Client: The target is the adenylate kinase homolog MTH_1663 from Methanobacterium.

Target sequence: MVRWNIAAVVGVPGVGKTSLCREAAELLGSTHVNYGGLMLEIARQKGLAETDSEMFGLDLDIQHRIWREAALRASSMSNIILDLHGIDVSPIGYITSFPVEIISPDIVVIVESSYENILKRRQTDKSKKRALEDFKNLNEHMSLLRSSVAAFSVFSGYTFMVVDNNNFDECLEEIVALLGE

Starting binder: MKKDYKILAGPSFRYEGDKIVASFTVEETVDGKKRYLIKERVASDKKEALEKLHDGQYEFKKEVLELRKQ

Predicted structure:
């Protein structure tokens, strides 16, 4: 059995963390929980939204309450690998979306990947202008995620590490080794 | 005068006596020129500091989106 209750796995969209979390949870005998899925479940249960699009169209105060409630539900679960972004892109820039004060994770894994791999997974069309802009934004997003996770660790007390998902099997093996201790 | 704001940098924390100051950096753009402002919240403990950071970012998001409608 693993020696932690909550392992959080964070990364920008397209790093492949969901597949890694699903496979790692199976290998470790843990439960994979997706934060966005938990939020949508809450929104559905409250009759507020049926889809992600509807949920993210709700009043901002309602969205923030759903976000908090998802953290509360995750915090009450046992032996989970919690899958989330950590930093969300919004109309006003980057917003931290990792409520460590509620979740109290024991371990945080930052999943990174090359720009090329992330774009492939996002299945985006590219012009040269959009490709250059996407590269700059992606580097900024990933850098901010690292610095935010490090800053939160001072107050939440978790250990954290960075893994590269440029080869799925190698990354999965590393994550299972790290979390299996 | 065209003003806009976005959150640029993530969390920063410091102790001031027995209080904790949680802050985040905002980029203000005025007629294409950028300045950086610090938004701060004062907390009595670590849990409150993290809570106030997250709430402060959402409060600021609401303020900016309302400003953009004007």
């Amino acid at each position: 059995m693993v020696r932690w209750n909550i392992a959080a796995v964070v990364g920008v969209p397209g790093v492949g963390k969901t597949s890694l979390c699903r496979e790692a949870a199976e290998l470790l005998g843990s439960t994979h929980v997706n934060y966005g899925g938990l939020m949508l479940e809450i929104a559905r249960q409250k009759g507020l939204a049926e889809t992600d699009s509807e949920m993210f169209g709700l009043d901002l105060d309602i969205q923030h309450r759903i976000w908090r409630e998802a953290a509360l539900r995750a915090s009450s679960m046992s032996n989970i690998i919690l899958d989330l972004h950590g930093i969300d892109v919004s109309p006003i820039g980057y917003i931290t979306s990792f409520p460590v004060e509620i979740i109290s994770p024991d371990i945080v894994v930052i999943v990174e990947s090359s720009y090329e791999n992330i774009l492939k997974r996002r299945q985006t069309d590219k012009s040269k202008k959009r490709a250059l802009e996407d590269f700059k934004n992606l580097n900024e997003h990933m850098s901010l995620l690292r610095s935010s996770v490090a800053a939160f660790s001072v107050f939440s007390g978790y250990t954290f590490m960075v893994v590269d998902n440029n080869n799925f099997d190698e990354c999965l093996e590393e994550i299972v080794a790290l979390l299996g201790e | 005068m065209k003003k806009d704001y976005k959150i640029l940098a993530g969390p920063s924390f410091r102790y001031e006596g027995d209080k904790i100051v949680a802050s985040f950096t905002v980029e203000e753009t005025v007629d294409g020129k950028k300045r950086y402002l610090i938004k701060e919240r004062v907390a009595s403990d670590k849990k409150e500091a993290l809570e106030k950071l997250h709430d402060g970012q959402y409060e600021f998001k609401k303020e900016v989106l309302e400003l953009r409608k004007q």

Consultant: All structures and binding outcomes here are predictions, with no experiment behind them.

Client: What does the first step, L8F with H54Y in the binder, do?

Consultant: The modelled interface deteriorates, so neither substitution stays. In the binder's first strand, L8 only grazes target Y94 and L144, while H54, in its helix, rests against target W67 and T96 and hydrogen-bonds to T96 and E101. The variant cannot be placed reliably on the target, so its contacts offer no explanation.

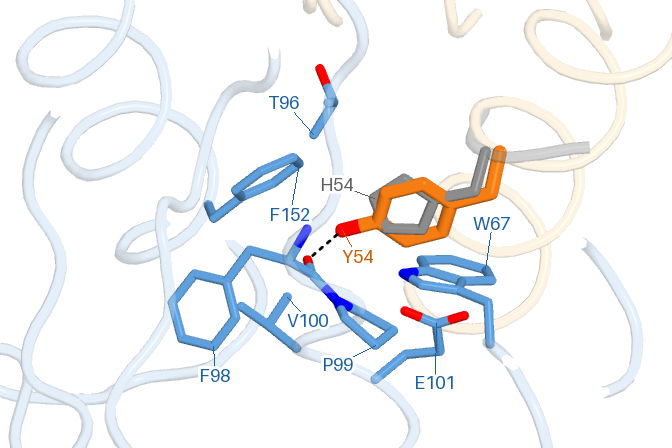
Binder H54Y, with the old side chain gray and the new one orange, amid target residues in blue, including W67, T96 and E101. These views use one predicted model apiece and draw its polar contacts as dashes; the text follows the consensus of the predictions, so the two can differ.

Client: What about S12G with K61L?

Consultant: This design is far superior by the score, and both substitutions carry forward. In the helix, K61 lies against target I92 and I95; leucine meets L60, S90 and I92. An uncharged side chain plausibly suits this largely hydrophobic patch. Position 12, in the second strand, has no consistent target contact either way, but the glycine may still contribute.

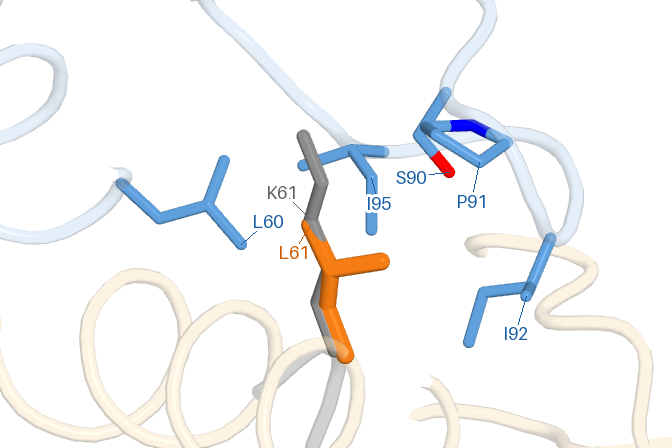
Binder K61L beside target L60, S90, I92 and I95.

Client: And G10L, in the loop after the first strand?

Consultant: It is predicted to improve binding and joins the best design so far. Glycine only skims target L144 and S148, whereas leucine settles against L144, probably burying more hydrophobic surface. Binder K46 also gains a hydrogen bond to the backbone of target F155, and binder A49 regains contact with that residue.

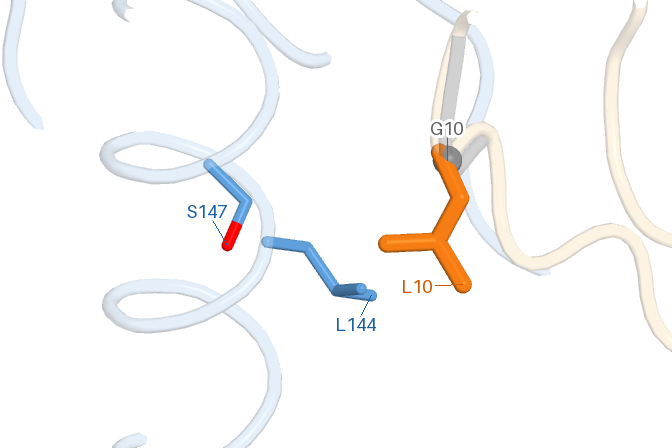
Binder G10L near target L144 and S147.

Client: How do I7F and K46I fare together?

Consultant: The modelled interface deteriorates sharply, and both are dropped. Binder I7 forms backbone hydrogen bonds with target I92 and Y94 and nestles against I92, Y94 and I95. Phenylalanine keeps only the I92 contacts and adds G93, while binder A9 loses its own backbone bond to Y94. In the helix, I46 still touches target F155 but lacks lysine's hydrogen bond. Either substitution could be responsible.

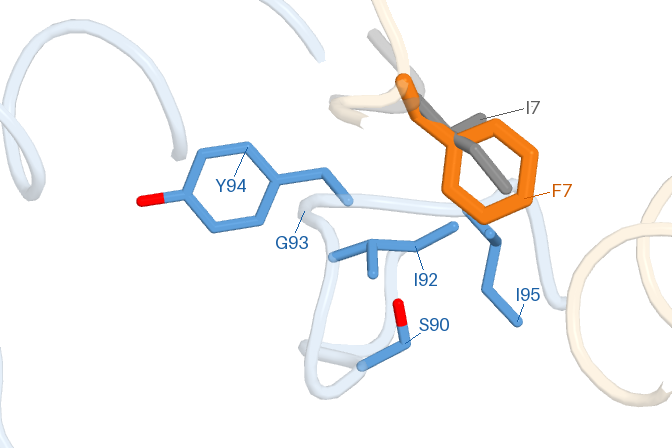
Binder I7F alongside target I92, G93, Y94 and I95.

Client: What happens with H54S alone?

Consultant: It is about level by the score, so histidine stays. Serine gives up the contacts with target W67, T96, F98 and E101 and hydrogen-bonds to target H64, which binder D55 releases. New contacts elsewhere, including binder L8 against target L144, may compensate. Even a well-connected residue can be replaceable.

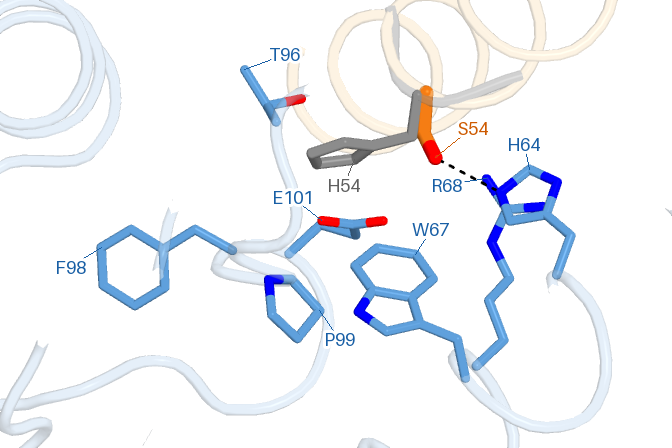
Binder H54S among target H64, W67, T96 and E101.

Client: And K46W with E51H, both in the helix?

Consultant: The pair is predicted to destabilize the complex and is set aside. Tryptophan stays against target F155 without lysine's hydrogen bond, and position 51 shifts from target E101 to target R68. Binder K6, I7 and A9 also lose contacts with target Y94. That loosening may matter, though neither substitution can be singled out.

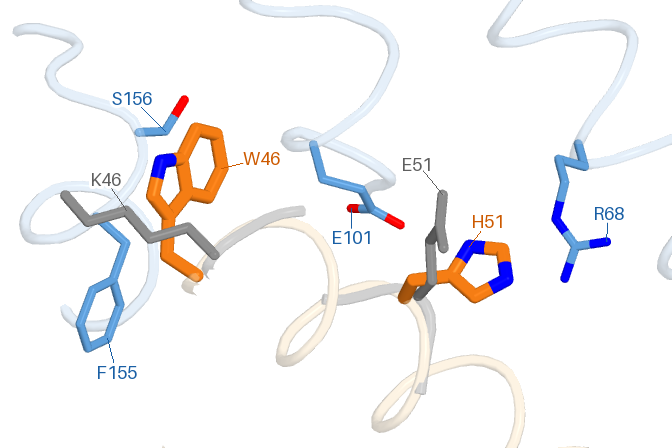
Binder E51H and K46W with target R68, E101 and F155.

Client: What does K47A do in the same helix?

Consultant: Predicted binding is essentially unchanged, and the substitution is not kept. Lysine only brushes target E101 and I102, and alanine still brushes E101, so this side chain seems to add little.

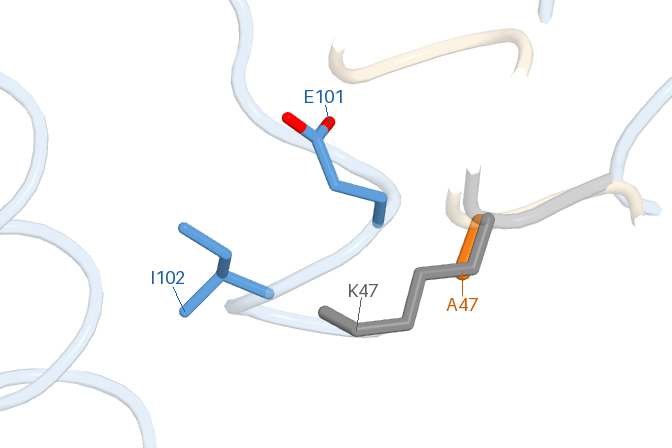
Binder K47A near target E101 and I102.

Client: How about H54F with D55E?

Consultant: That design is far inferior by the score. Phenylalanine makes broad contact with target W67, T96, F98, P99, E101 and F152, but cannot form histidine's hydrogen bonds. Binder D55 has a hydrogen bond to target H64 and a salt bridge to target R68, and the longer glutamate holds neither. Since serine is tolerated at 54, the larger ring or the lost salt bridge seems a likelier cause than the missing histidine bonds.

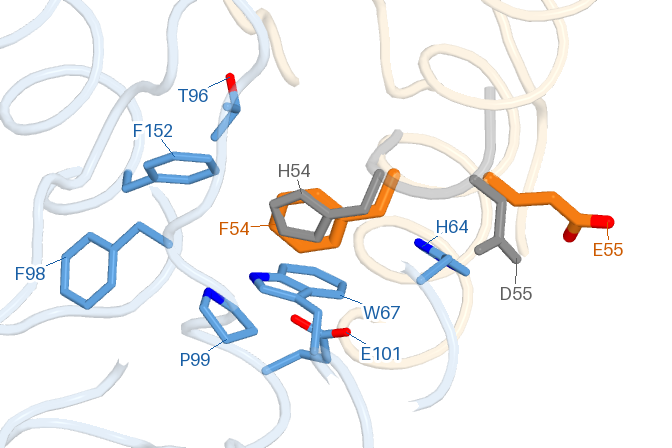
Binder H54F and D55E facing target H64, W67, T96 and F152.

Client: What comes of L53M with K62N?

Consultant: They are predicted to impair binding severely. Both sit in the helix, where methionine keeps leucine's contact with target F152. Binder K62 lies along target L60 and D61 and forms a salt bridge with D61, while asparagine offers only a hydrogen bond to D61. Losing the charge pair is a plausible cause, but methionine may share the blame.

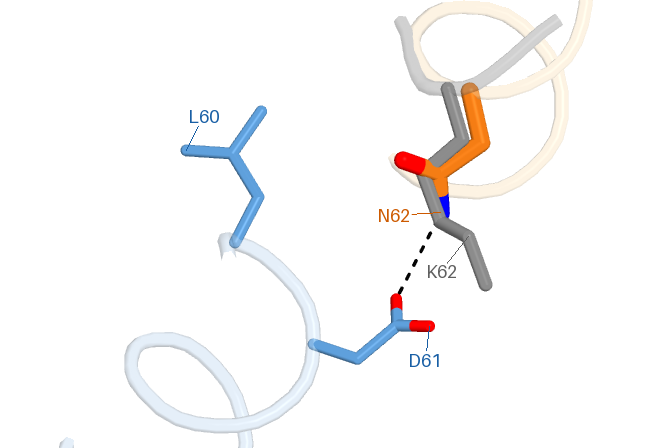
Binder K62N opposite target L60 and D61.

Client: And L8M by itself?

Consultant: The modelled interface holds about steady, so leucine remains. It only grazes target Y94, E140 and L144, and methionine's firmer contact with L144 brings no evident benefit.

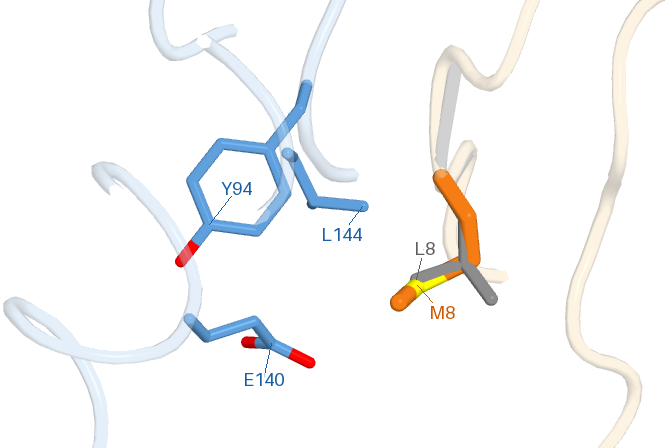
Binder L8M near target Y94, E140 and L144.

Client: What about its strand neighbor, with A9Y?

Consultant: This step is predicted to destabilize the complex greatly. Alanine's backbone pairs with target Y94; tyrosine loses that bond and scarcely reaches target L144. Binder K6 and I7 lose hold of Y94 too. The ring probably cannot fit while the strand stays paired.

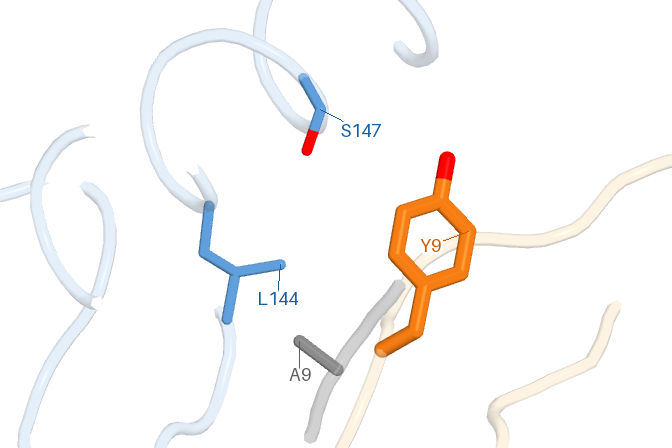
Binder A9Y near target L144 and S147, with the old binder laid onto the new pose.

Client: Back in the helix, how does Y58T do?

Consultant: It is much inferior by the score. Tyrosine spans target H64 and I95. Threonine still touches H64 and adds a hydrogen bond to it, but loses I95, suggesting that the ring's reach matters more than the extra polar bond.

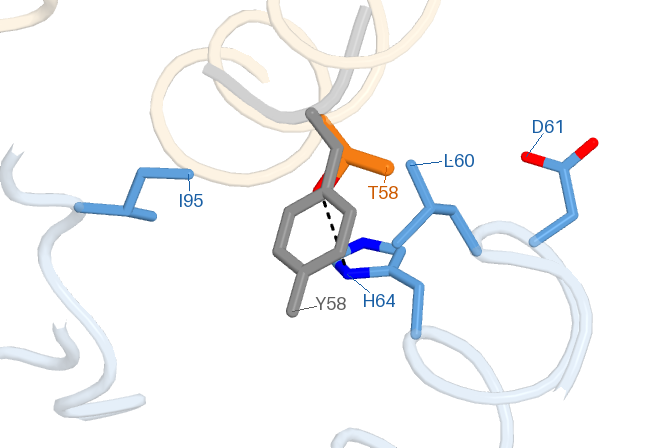
Binder Y58T with target L60, D61, H64 and I95.

Client: And L10Y in the loop?

Consultant: The modelled interface deteriorates markedly. Tyrosine touches target L144 as leucine does, but binder K6, I7 and A9 lose contacts with target Y94, including A9's backbone bond. The bulkier residue appears to disturb the adjoining strand.

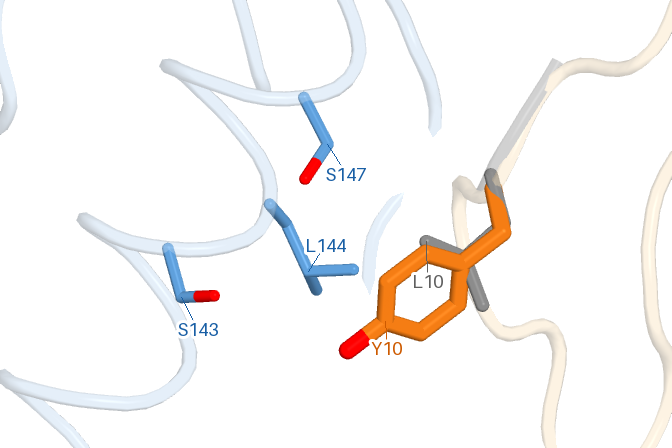
Binder L10Y beside target S143, L144 and S147.

Client: What follows from L8V with L53F?

Consultant: Together they are predicted to impair binding heavily. Valine loses leucine's faint target contacts, while phenylalanine at 53 keeps target F152 and adds T96. Binder I7 loses its backbone bond to target Y94, and binder K6 loses both Y94 and its salt bridge to target E140. Either substitution might be shifting the strand.

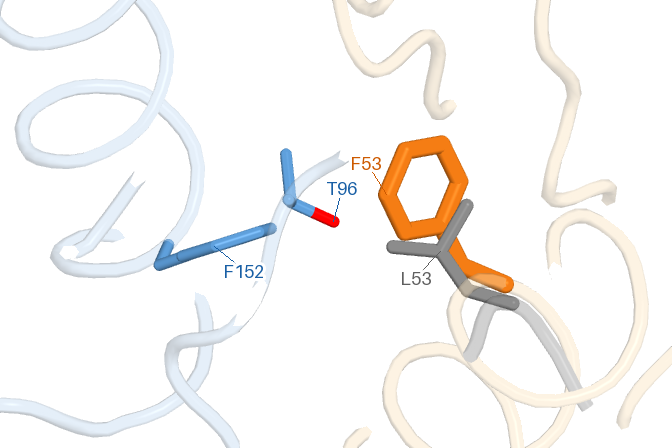
Binder L53F next to target T96 and F152.

Client: What about Q57D with R68F, both in the binder's helix?

Consultant: By the score, the result is far inferior. Binder Q57 leans on target I95 and hydrogen-bonds to the backbone and side chain of T96, whereas binder R68 only skims target P91 and I92. Aspartate is shorter and lacks glutamine's hydrogen-bond donor, but the variant has no dependable placement, so the cause remains uncertain.

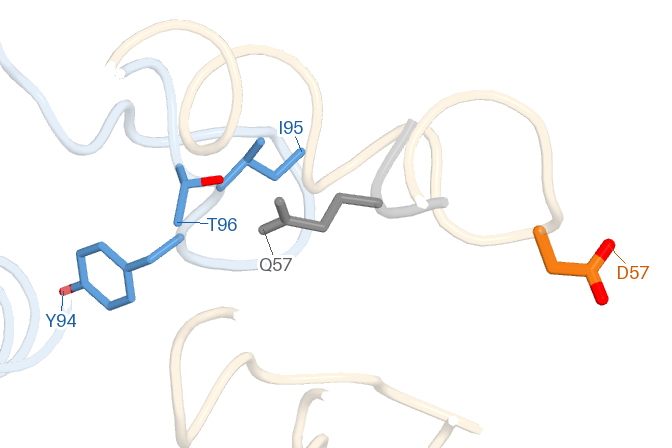
Binder Q57D near target Y94, I95 and T96, with the variant laid onto the earlier design's pose.

Client: And I20L, in the third strand?

Consultant: It is predicted to destabilize the complex, so isoleucine stays. Both side chains sit against target F155, and the contacts do not explain the difference.

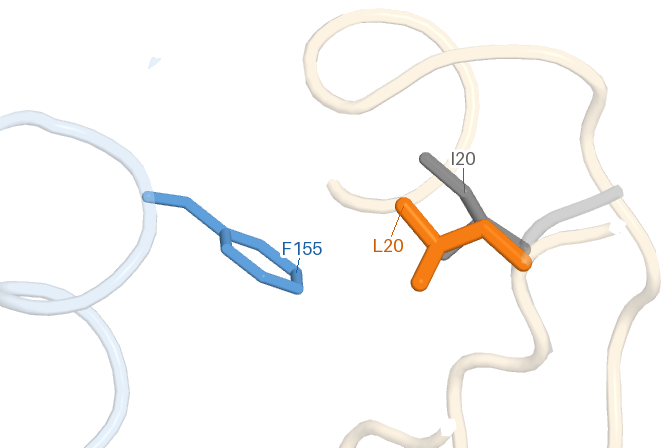
Binder I20L beside target F155.

Client: Which design is best overall?

Consultant: The one carrying G10L, S12G and K61L. It is far superior to the start by the score, and its interface is predicted with confidence.

Final binder: MKKDYKILALPGFRYEGDKIVASFTVEETVDGKKRYLIKERVASDKKEALEKLHDGQYEFLKEVLELRKQ

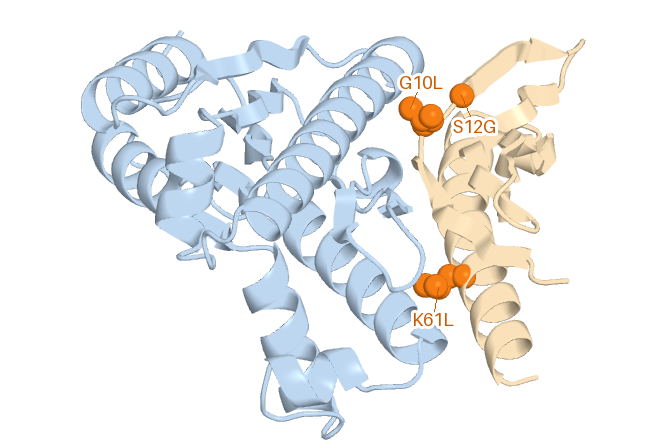
The final complex, with the target pale blue, the binder pale orange and the side chains that differ from the start as orange spheres.

Client: What does this target want from a binder?

Consultant: The predictions favor a binder strand paired through the backbones of I7 and A9 with target I92 and Y94, with position 9 kept small and K6 reaching target E140. They also favor moderate-sized hydrophobic side chains: leucine at 10 against target L144, isoleucine at 20 against F155, and leucine at 61, introduced alongside G12, against L60 and I92. Binder P11, F13, L50 and L53 cover the patch around target F152 and F155, though no step isolates their roles.

Along the helix, the favored design keeps an aromatic ring at 58, glutamine at 57 bonding to target T96, and salt bridges from binder D55 to target R68 and binder K62 to target D61. Support for those last three comes only from paired substitutions. Methionine at 8, alanine at 47 and serine at 54 are tolerated. The predictions argue against tyrosine at 9 or 10, threonine at 58 and, less certainly, larger rings at 7, 53 or 54. Every step seen to break a backbone bond to target Y94 is inferior by the score.